Nanobody substitutions against a Nocardia acyl carrier protein

The target is an acyl carrier protein from an unclassified Nocardia, possibly one domain of it.

Target sequence: MTTSFDIDTLREILLECAGELEGIEQIDNIADTEFDDLGYDSIALLETAARVEQRFGIKISDDAFDELTTPRAFVEYVVAELVPAEELLSGTVSA

Starting nanobody, numbered sequentially like the target: QVQLVESGGGLVQPGRSLRLSCAASGYNLRLAVNAWYRQAPGKQRELVASIRPSGRTEYADSVKGRFTISRDNGKNTVYLQMNSLKPEDTAVYYCNVVLGDYWGQGTQVTVSS

The two are predicted to dock like this:
């Protein structure tokens, strides 16, 4: 089962929820730019989080949501929730 | 810079308990998979327990029912409560941020009469 999530996935969902924002294609480091500085308001981000929860079957608590202030933080949270348990426990993890 | 510092290890008798702590700086532990690994002399490092940002946990079969992983987000600290300790639990225990490949220096746990 393929359940990958990356910054492009987040961009697609943001587009679905907030529509096209002017100038976002011109930003070099979207991943580390705060959502406010990219032009997204809290309503758009709440809708995006809900869409991600529904599509990927994960939970984003209110406390966690408040700390997902950049695309990188958002992607890291989602990826951490999606790591298969068997990958963590399947054997000895080399350092 | 990310740093992980383990503490709470020691020498204890079988059947006793210890609580390990892993304090982080430079990284927000609540946004990552946090894990405890252990390595006994001459053996490969193995996963003991993990906790996800949501609070979901996983445990190695050998420690299920005896060990509990938890996180205090306010202190940016992950804990491993180890109950009913056995000699085979003797190892160096390491804290890890799984996706970031950040490791502490380890804390020794020795379970012996």
């Amino acid at each position: 089962m393929t359940t990958s999530f990356d910054i492009d996935t987040l961009r697609e969902i943001l587009l679905e929820c907030a529509g096209e924002l002017e100038g976002i294609e011109q930003i070099d480091n979207i991943a580390d730019t705060e959502f406010d500085d990219l032009g997204y308001d809290s309503i758009a981000l709440l809708e995006t989080a809900a869409r991600v929860e529904q599509r990927f079957g994960i939970k984003i608590s209110d406390d966690a949501f408040d700390e997902l202030t950049t695309p990188r933080a958002f992607v890291e949270y989602v990826v951490a929730e999606l790591v298969p348990a068997e990958e963590l426990l399947s054997g000895t993890v080399s350092a | 810079q990310v740093q992980l510092v383990e503490s709470g290890g020691g020498l204890v008798q079988p059947g006793r308990s210890l609580r390990l702590s892993c304090a982080a700086s430079g990284y927000n532990l609540r946004l990552a998979v946090n894990a405890w690994y252990r390595q006994a002399p001459g053996k490969q490092r193995e996963l003991v327990a993990s906790i996800r940002p949501s609070g979901r946990t996983e445990y190695a079969d050998s420690v299920k029912g005896r060990f509990t992983i938890s996180r205090d987000n306010g202190k940016n600290t992950v804990y491993l409560q180890m109950n009913s300790l056995k000699p085979e639990d003797t190892a160096v225990y390491y804290c890890n941020v799984v996706l970031g490949d950040y490791w502490g220096q380890g804390t020794q746990v020795t379970v012996s009469s």

Every structure here is modeled, and every verdict on binding is a prediction from a computed interface score, not a measurement.

Trial 1: what happens when the binder changes asparagine 28 to threonine and valine 33 to isoleucine in CDR1, and serine 54 to tyrosine in CDR2? Result: predicted affinity increases, and this design becomes the incumbent. The longer Ile33 adds target Val83 to its nonpolar contacts with Ala80 and Leu88. Tyr54 trades serine's side-chain hydrogen bond to target Glu81 for contact with Lys59 and Ser61, keeping its backbone bond to Glu81. Binder positions 27 and 28 lose hydrogen bonds to target Glu76 and Glu67, respectively. Better packing may outweigh those losses, but no single substitution can take the credit.

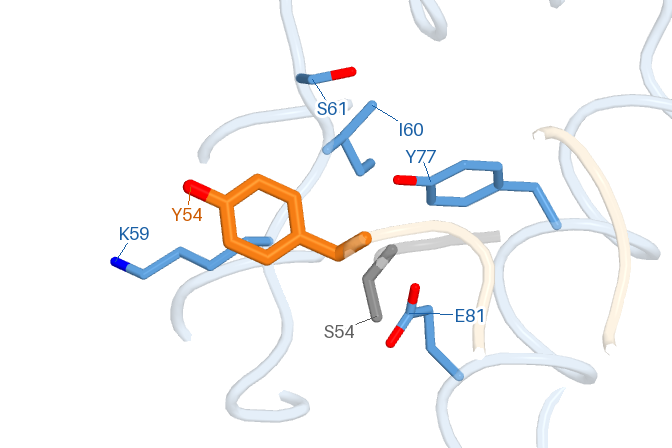
Serine 54 to tyrosine, with the old side chain gray, the new one orange, and target residues including Lys59, Ser61 and Glu81 blue. Dashes in these pictures mark polar contacts in a single prediction; the text counts only contacts that most of the models share.

Trial 2: what does valine 98 to serine do in CDR3? Result: it is computed to be favorable and is carried forward. Val98 lay against target Leu88 and Val93, whereas Ser98 has no lasting partner. Binder Leu31 and Leu99 also lose contacts, while Trp103 reaches target Ala95. These changes do not explain the gain.

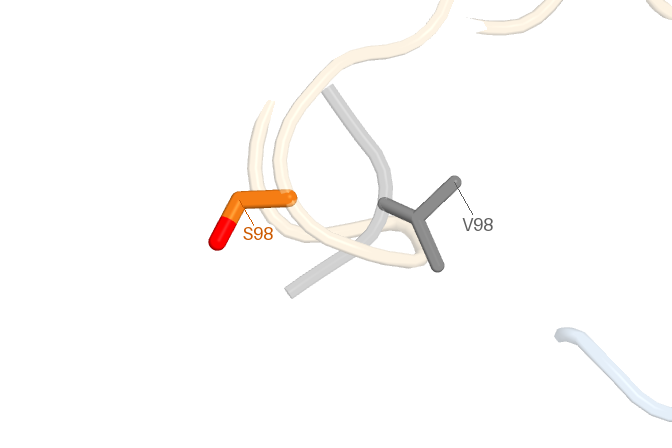
Valine 98 to serine, with the old binder laid onto the new pose and no target residue near enough to draw.

Trial 3: how does leucine 31 to alanine fare in CDR1? Result: predicted affinity decreases sharply. Leu31 rests against target Ala64 and Glu67 in a helix, but alanine only grazes Tyr77. Its methyl group is probably too short to fill the space.

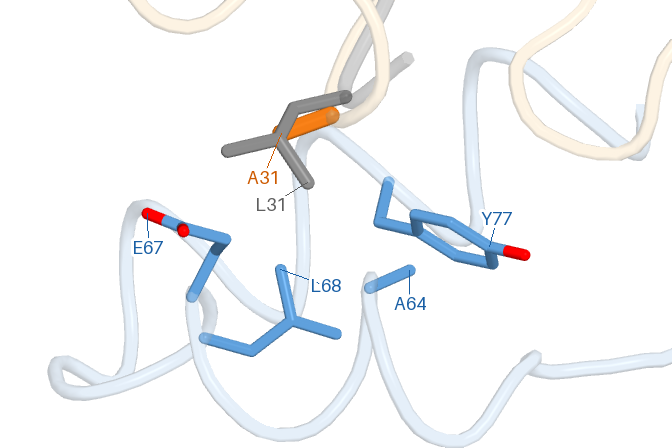
Leucine 31 to alanine, with target Ala64, Glu67, Leu68 and Tyr77.

Trial 4: what about isoleucine 33 to leucine, arginine 52 to tyrosine and tyrosine 54 to leucine? Result: the combination is far inferior by the score. In CDR2, Arg52 hydrogen-bonds to the backbone of target Ala80, Glu81 and Val83. Tyr52 lies against Glu81, Val83 and Leu88, but keeps only the bond to Val83. Leu33 loses target Ala80 and Val83, and Leu54 exchanges Ser61 for packing against Glu81. Any of these could contribute.

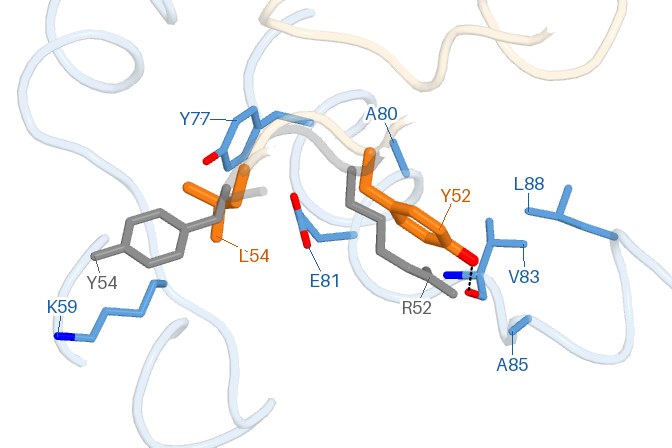
Arginine 52 to tyrosine and tyrosine 54 to leucine, with target Lys59, Ala80, Glu81, Val83 and Leu88.

Trial 5: what follows from arginine 52 to serine with tyrosine 54 to arginine? Result: the pair is predicted to diminish binding greatly. The model finds no reliable placement for the binder, so new contacts cannot be read. Serine is probably too short to replace arginine's bonds to the target backbone, though position 54 may also matter.

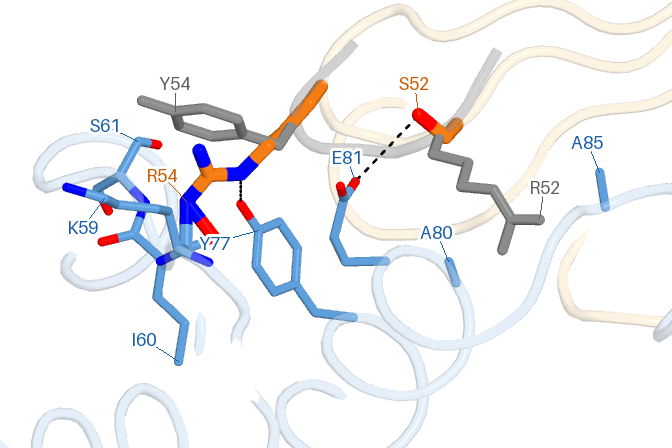
Arginine 52 to serine and tyrosine 54 to arginine, with target Lys59, Ser61, Ala80 and Glu81.

Trial 6: how does isoleucine 33 to leucine do alongside glycine 100 to aspartate in CDR3? Result: predicted affinity decreases. Leu33 again retains only target Leu88, suggesting that where the side chain branches matters. Gly100 brushed target Val93 and Ser94, while Asp100 has no stable contact and adds negative charge against an acidic target. The two effects cannot be separated.

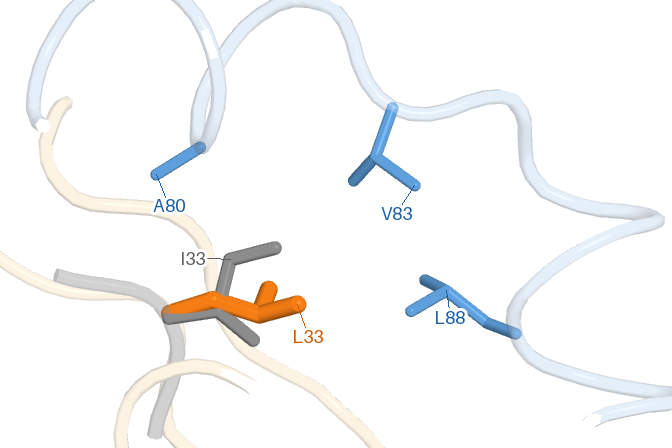
Isoleucine 33 to leucine, with target Ala80, Val83 and Leu88.

Trial 7: what is the effect of leucine 31 to tyrosine? Result: it is computed to be strongly unfavorable. Tyr31 hydrogen-bonds to the backbone of target Glu67 and lies against Glu67 and Leu68, but gives up Ala64. The new contacts look reasonable and do not explain so large a drop, though the ring may fit less well than leucine.

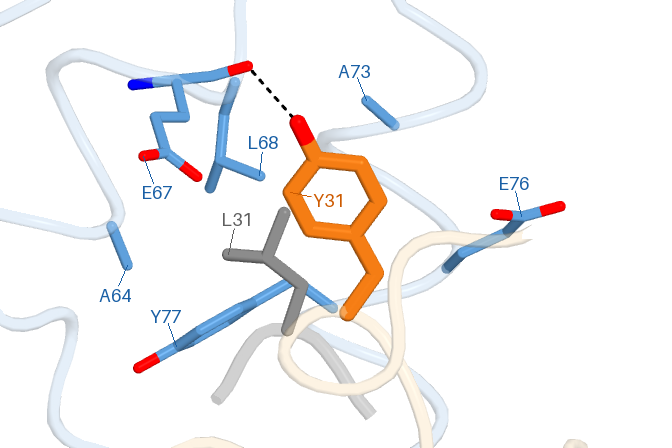
Leucine 31 to tyrosine, with target Ala64, Glu67, Leu68 and Tyr77.

Trial 8: how does isoleucine 33 to tryptophan compare? Result: the incumbent is far superior by the score. Trp33 touches target Leu88 but loses Ala80 and Val83, and binder Arg30 loses target Asp63. The broad indole probably cannot settle into the nonpolar patch as isoleucine does.

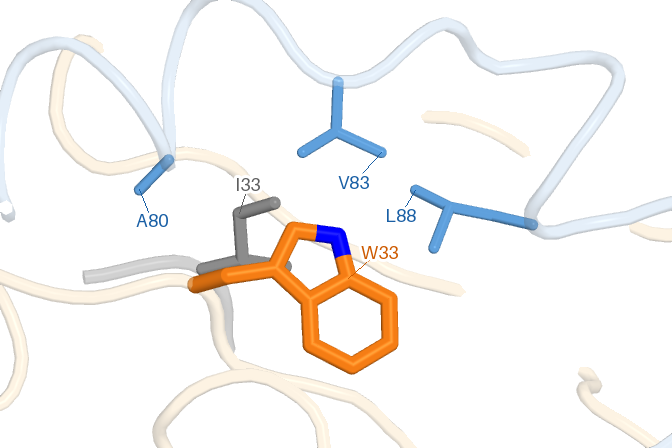
Isoleucine 33 to tryptophan, with target Ala80, Val83 and Leu88.

Trial 9: what about tyrosine 54 to leucine with glycine 100 to histidine? Result: together they are predicted to diminish binding. Leu54 keeps target Lys59 and the backbone bond to Glu81, but leans on Glu81 in place of Ser61. His100 only skims target Glu76, and binder Ile33 loses target Val83. Either substitution could be responsible.

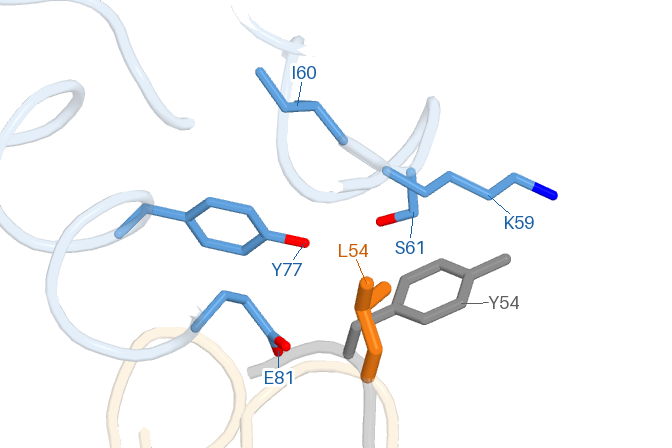
Tyrosine 54 to leucine, with target Lys59, Ser61 and Glu81.

Trial 10: what does leucine 31 to asparagine do? Result: it is computed to be unfavorable, though less so than alanine or tyrosine. Packing against target Ala64 and Glu67 gives way to glancing contact with Glu67, Leu68, Glu76 and Tyr77. Asparagine is near leucine in size but polar, so this site appears to favor both medium size and nonpolar character.

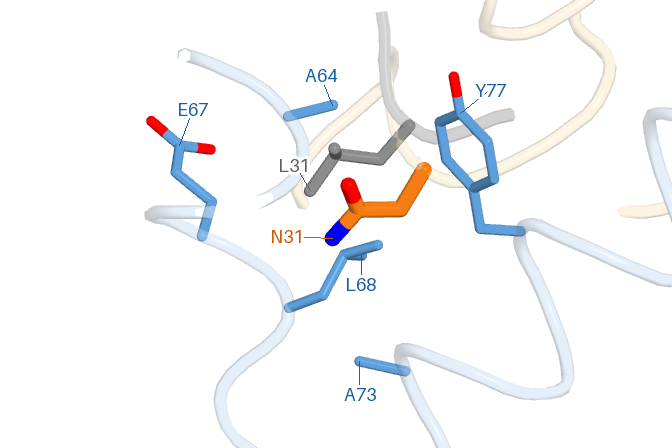
Leucine 31 to asparagine, with target Ala64, Glu67, Leu68 and Tyr77.

Trial 11: and leucine 31 to asparagine together with arginine 56 to asparagine in CDR2? Result: predicted affinity decreases. Asn31 again sits loosely, and Asn56 lacks arginine's hydrogen bond to the backbone of target Glu81. Binder Tyr27 regains its bond to target Glu76. Since Asn31 alone is also inferior, the cost of losing Arg56 is unclear.

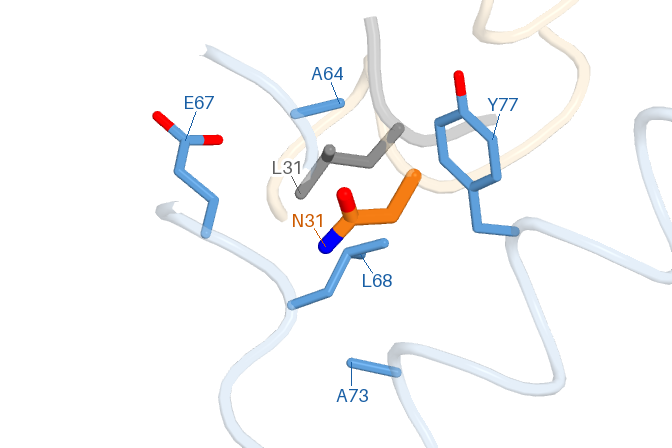
Leucine 31 to asparagine, with target Ala64, Glu67, Leu68 and Ala73.

Trial 12: what happens with serine 50 to threonine and tyrosine 54 to phenylalanine, both in CDR2? Result: the pair is far inferior by the score. Thr50 firms up a faint contact with target Leu88. Phe54 keeps target Lys59 and the backbone bond to Glu81, but trades Ser61 for packing against Tyr77 and Glu81. The missing hydroxyl or the added methyl may matter, but the contacts offer no clear cause.

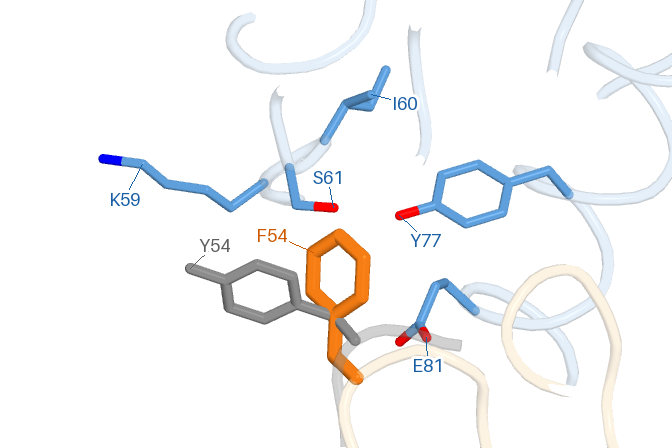
Tyrosine 54 to phenylalanine, with target Lys59, Ser61, Tyr77 and Glu81.

Trial 13: how do serine 50 to tyrosine, arginine 52 to phenylalanine and proline 53 to leucine fare? Result: predicted affinity decreases steeply. No trustworthy complex emerges. Phenylalanine's side chain cannot donate the hydrogen bonds that arginine did, and replacing Pro53, which nestled against target Tyr77, Ala80 and Glu81, may loosen CDR2. Tyr50 also adds bulk where serine was near target Leu88.

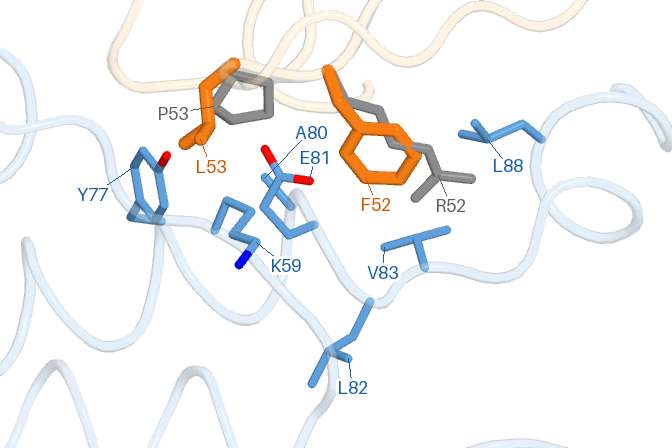
Arginine 52 to phenylalanine and proline 53 to leucine, laid onto the earlier design's pose, with target Tyr77, Ala80, Glu81 and Val83.

Trial 14: what comes of alanine 32 to phenylalanine in CDR1, with tyrosine 54 to serine and glutamate 58 to alanine in CDR2? Result: the set is computed to be highly unfavorable. Phe32 makes only light contact with target Glu76 and Ala80, despite its size. Ser54 recovers its side-chain bond to target Glu81 but abandons Lys59 and Ser61, and Ala58 loses target Ala85. Lost packing is a plausible cause, though it cannot be pinned on one position.

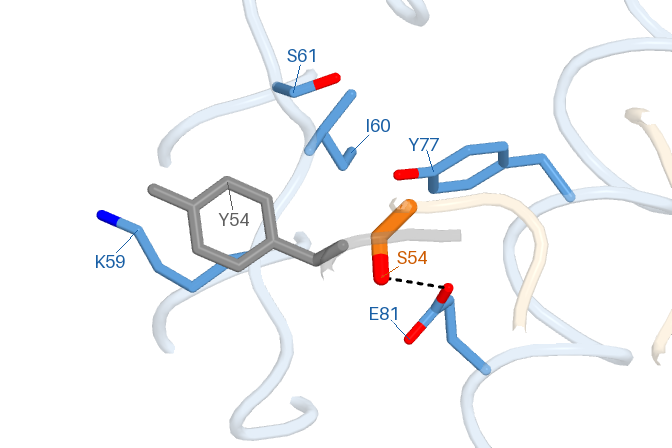
Tyrosine 54 to serine, with target Lys59, Ser61 and Glu81.

Trial 15: what about arginine 30 to glutamate in CDR1, with tyrosine 59 to serine in CDR2? Result: the pair is predicted to boost binding and becomes the incumbent. Arg30 lay against target Asp63, whereas Glu30 hydrogen-bonds to Ser61, and binder Thr28 now rests against target Glu67. Ser59 gives up a marginal contact with target Leu89. The new interactions may offset Glu30's nearness to the like-charged Asp63, but neither substitution is tested alone.

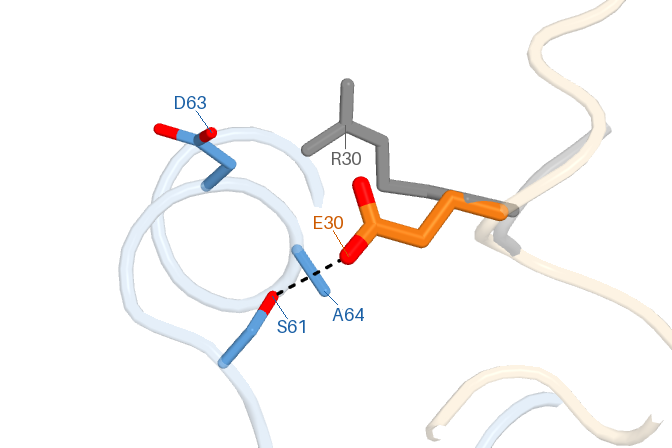
Arginine 30 to glutamate, with target Ser61, Asp63 and Ala64.

Trial 16: what does arginine 52 to threonine do? Result: it is predicted to diminish binding severely, and the model cannot place the binder with confidence. This substitution isolates Arg52. Its long side chain and guanidinium group, which bond to the backbone of target Ala80, Glu81 and Val83 at a helix end, probably anchor the complex. That fits the poor outcomes of the variants with tyrosine, serine or phenylalanine here.

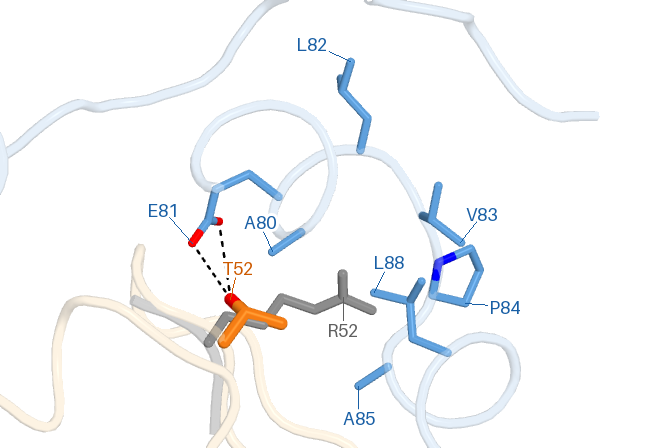
Arginine 52 to threonine, with target Ala80, Glu81, Val83 and Leu88.

The best design is the one from trial 15, far superior to the start by the score and with a confidently predicted interface. It carries Thr28, Glu30, Ile33, Tyr54, Ser59 and Ser98.

Final sequence: QVQLVESGGGLVQPGRSLRLSCAASGYTLELAINAWYRQAPGKQRELVASIRPYGRTESADSVKGRFTISRDNGKNTVYLQMNSLKPEDTAVYYCNVSLGDYWGQGTQVTVSS

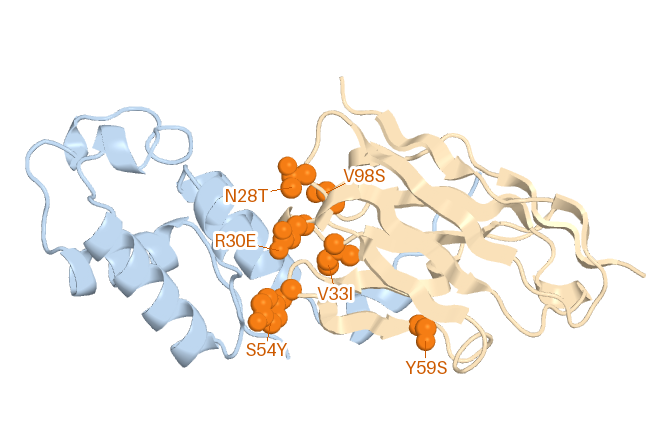
The whole final complex, with the target pale blue, the binder pale orange and side chains that differ from the start as orange spheres.

Against this target, the predictions favor arginine at binder position 52 to bond with the target backbone, medium-sized nonpolar leucine at 31 against target Ala64 and Glu67, and compact, branched isoleucine at 33 against target Ala80, Val83 and Leu88. They also favor tyrosine at 54, spanning target Lys59 and Ser61, although it is never varied alone.

Around these, the best model has binder Thr28 and Glu30 hydrogen-bonding to target Glu67 and Ser61, and Arg56 to the backbone of Glu81. Binder Pro53 sits against the helix bearing target Tyr77, Glu58 against Ala85, and framework Leu47 against Leu88 and Leu89. Serine is preferred to valine at 98, for unclear reasons. The predictions argue against replacing Arg52, putting a tiny, polar or aromatic residue at 31, or putting a bulky ring at 33, and extra contacts are no guarantee of higher predicted affinity.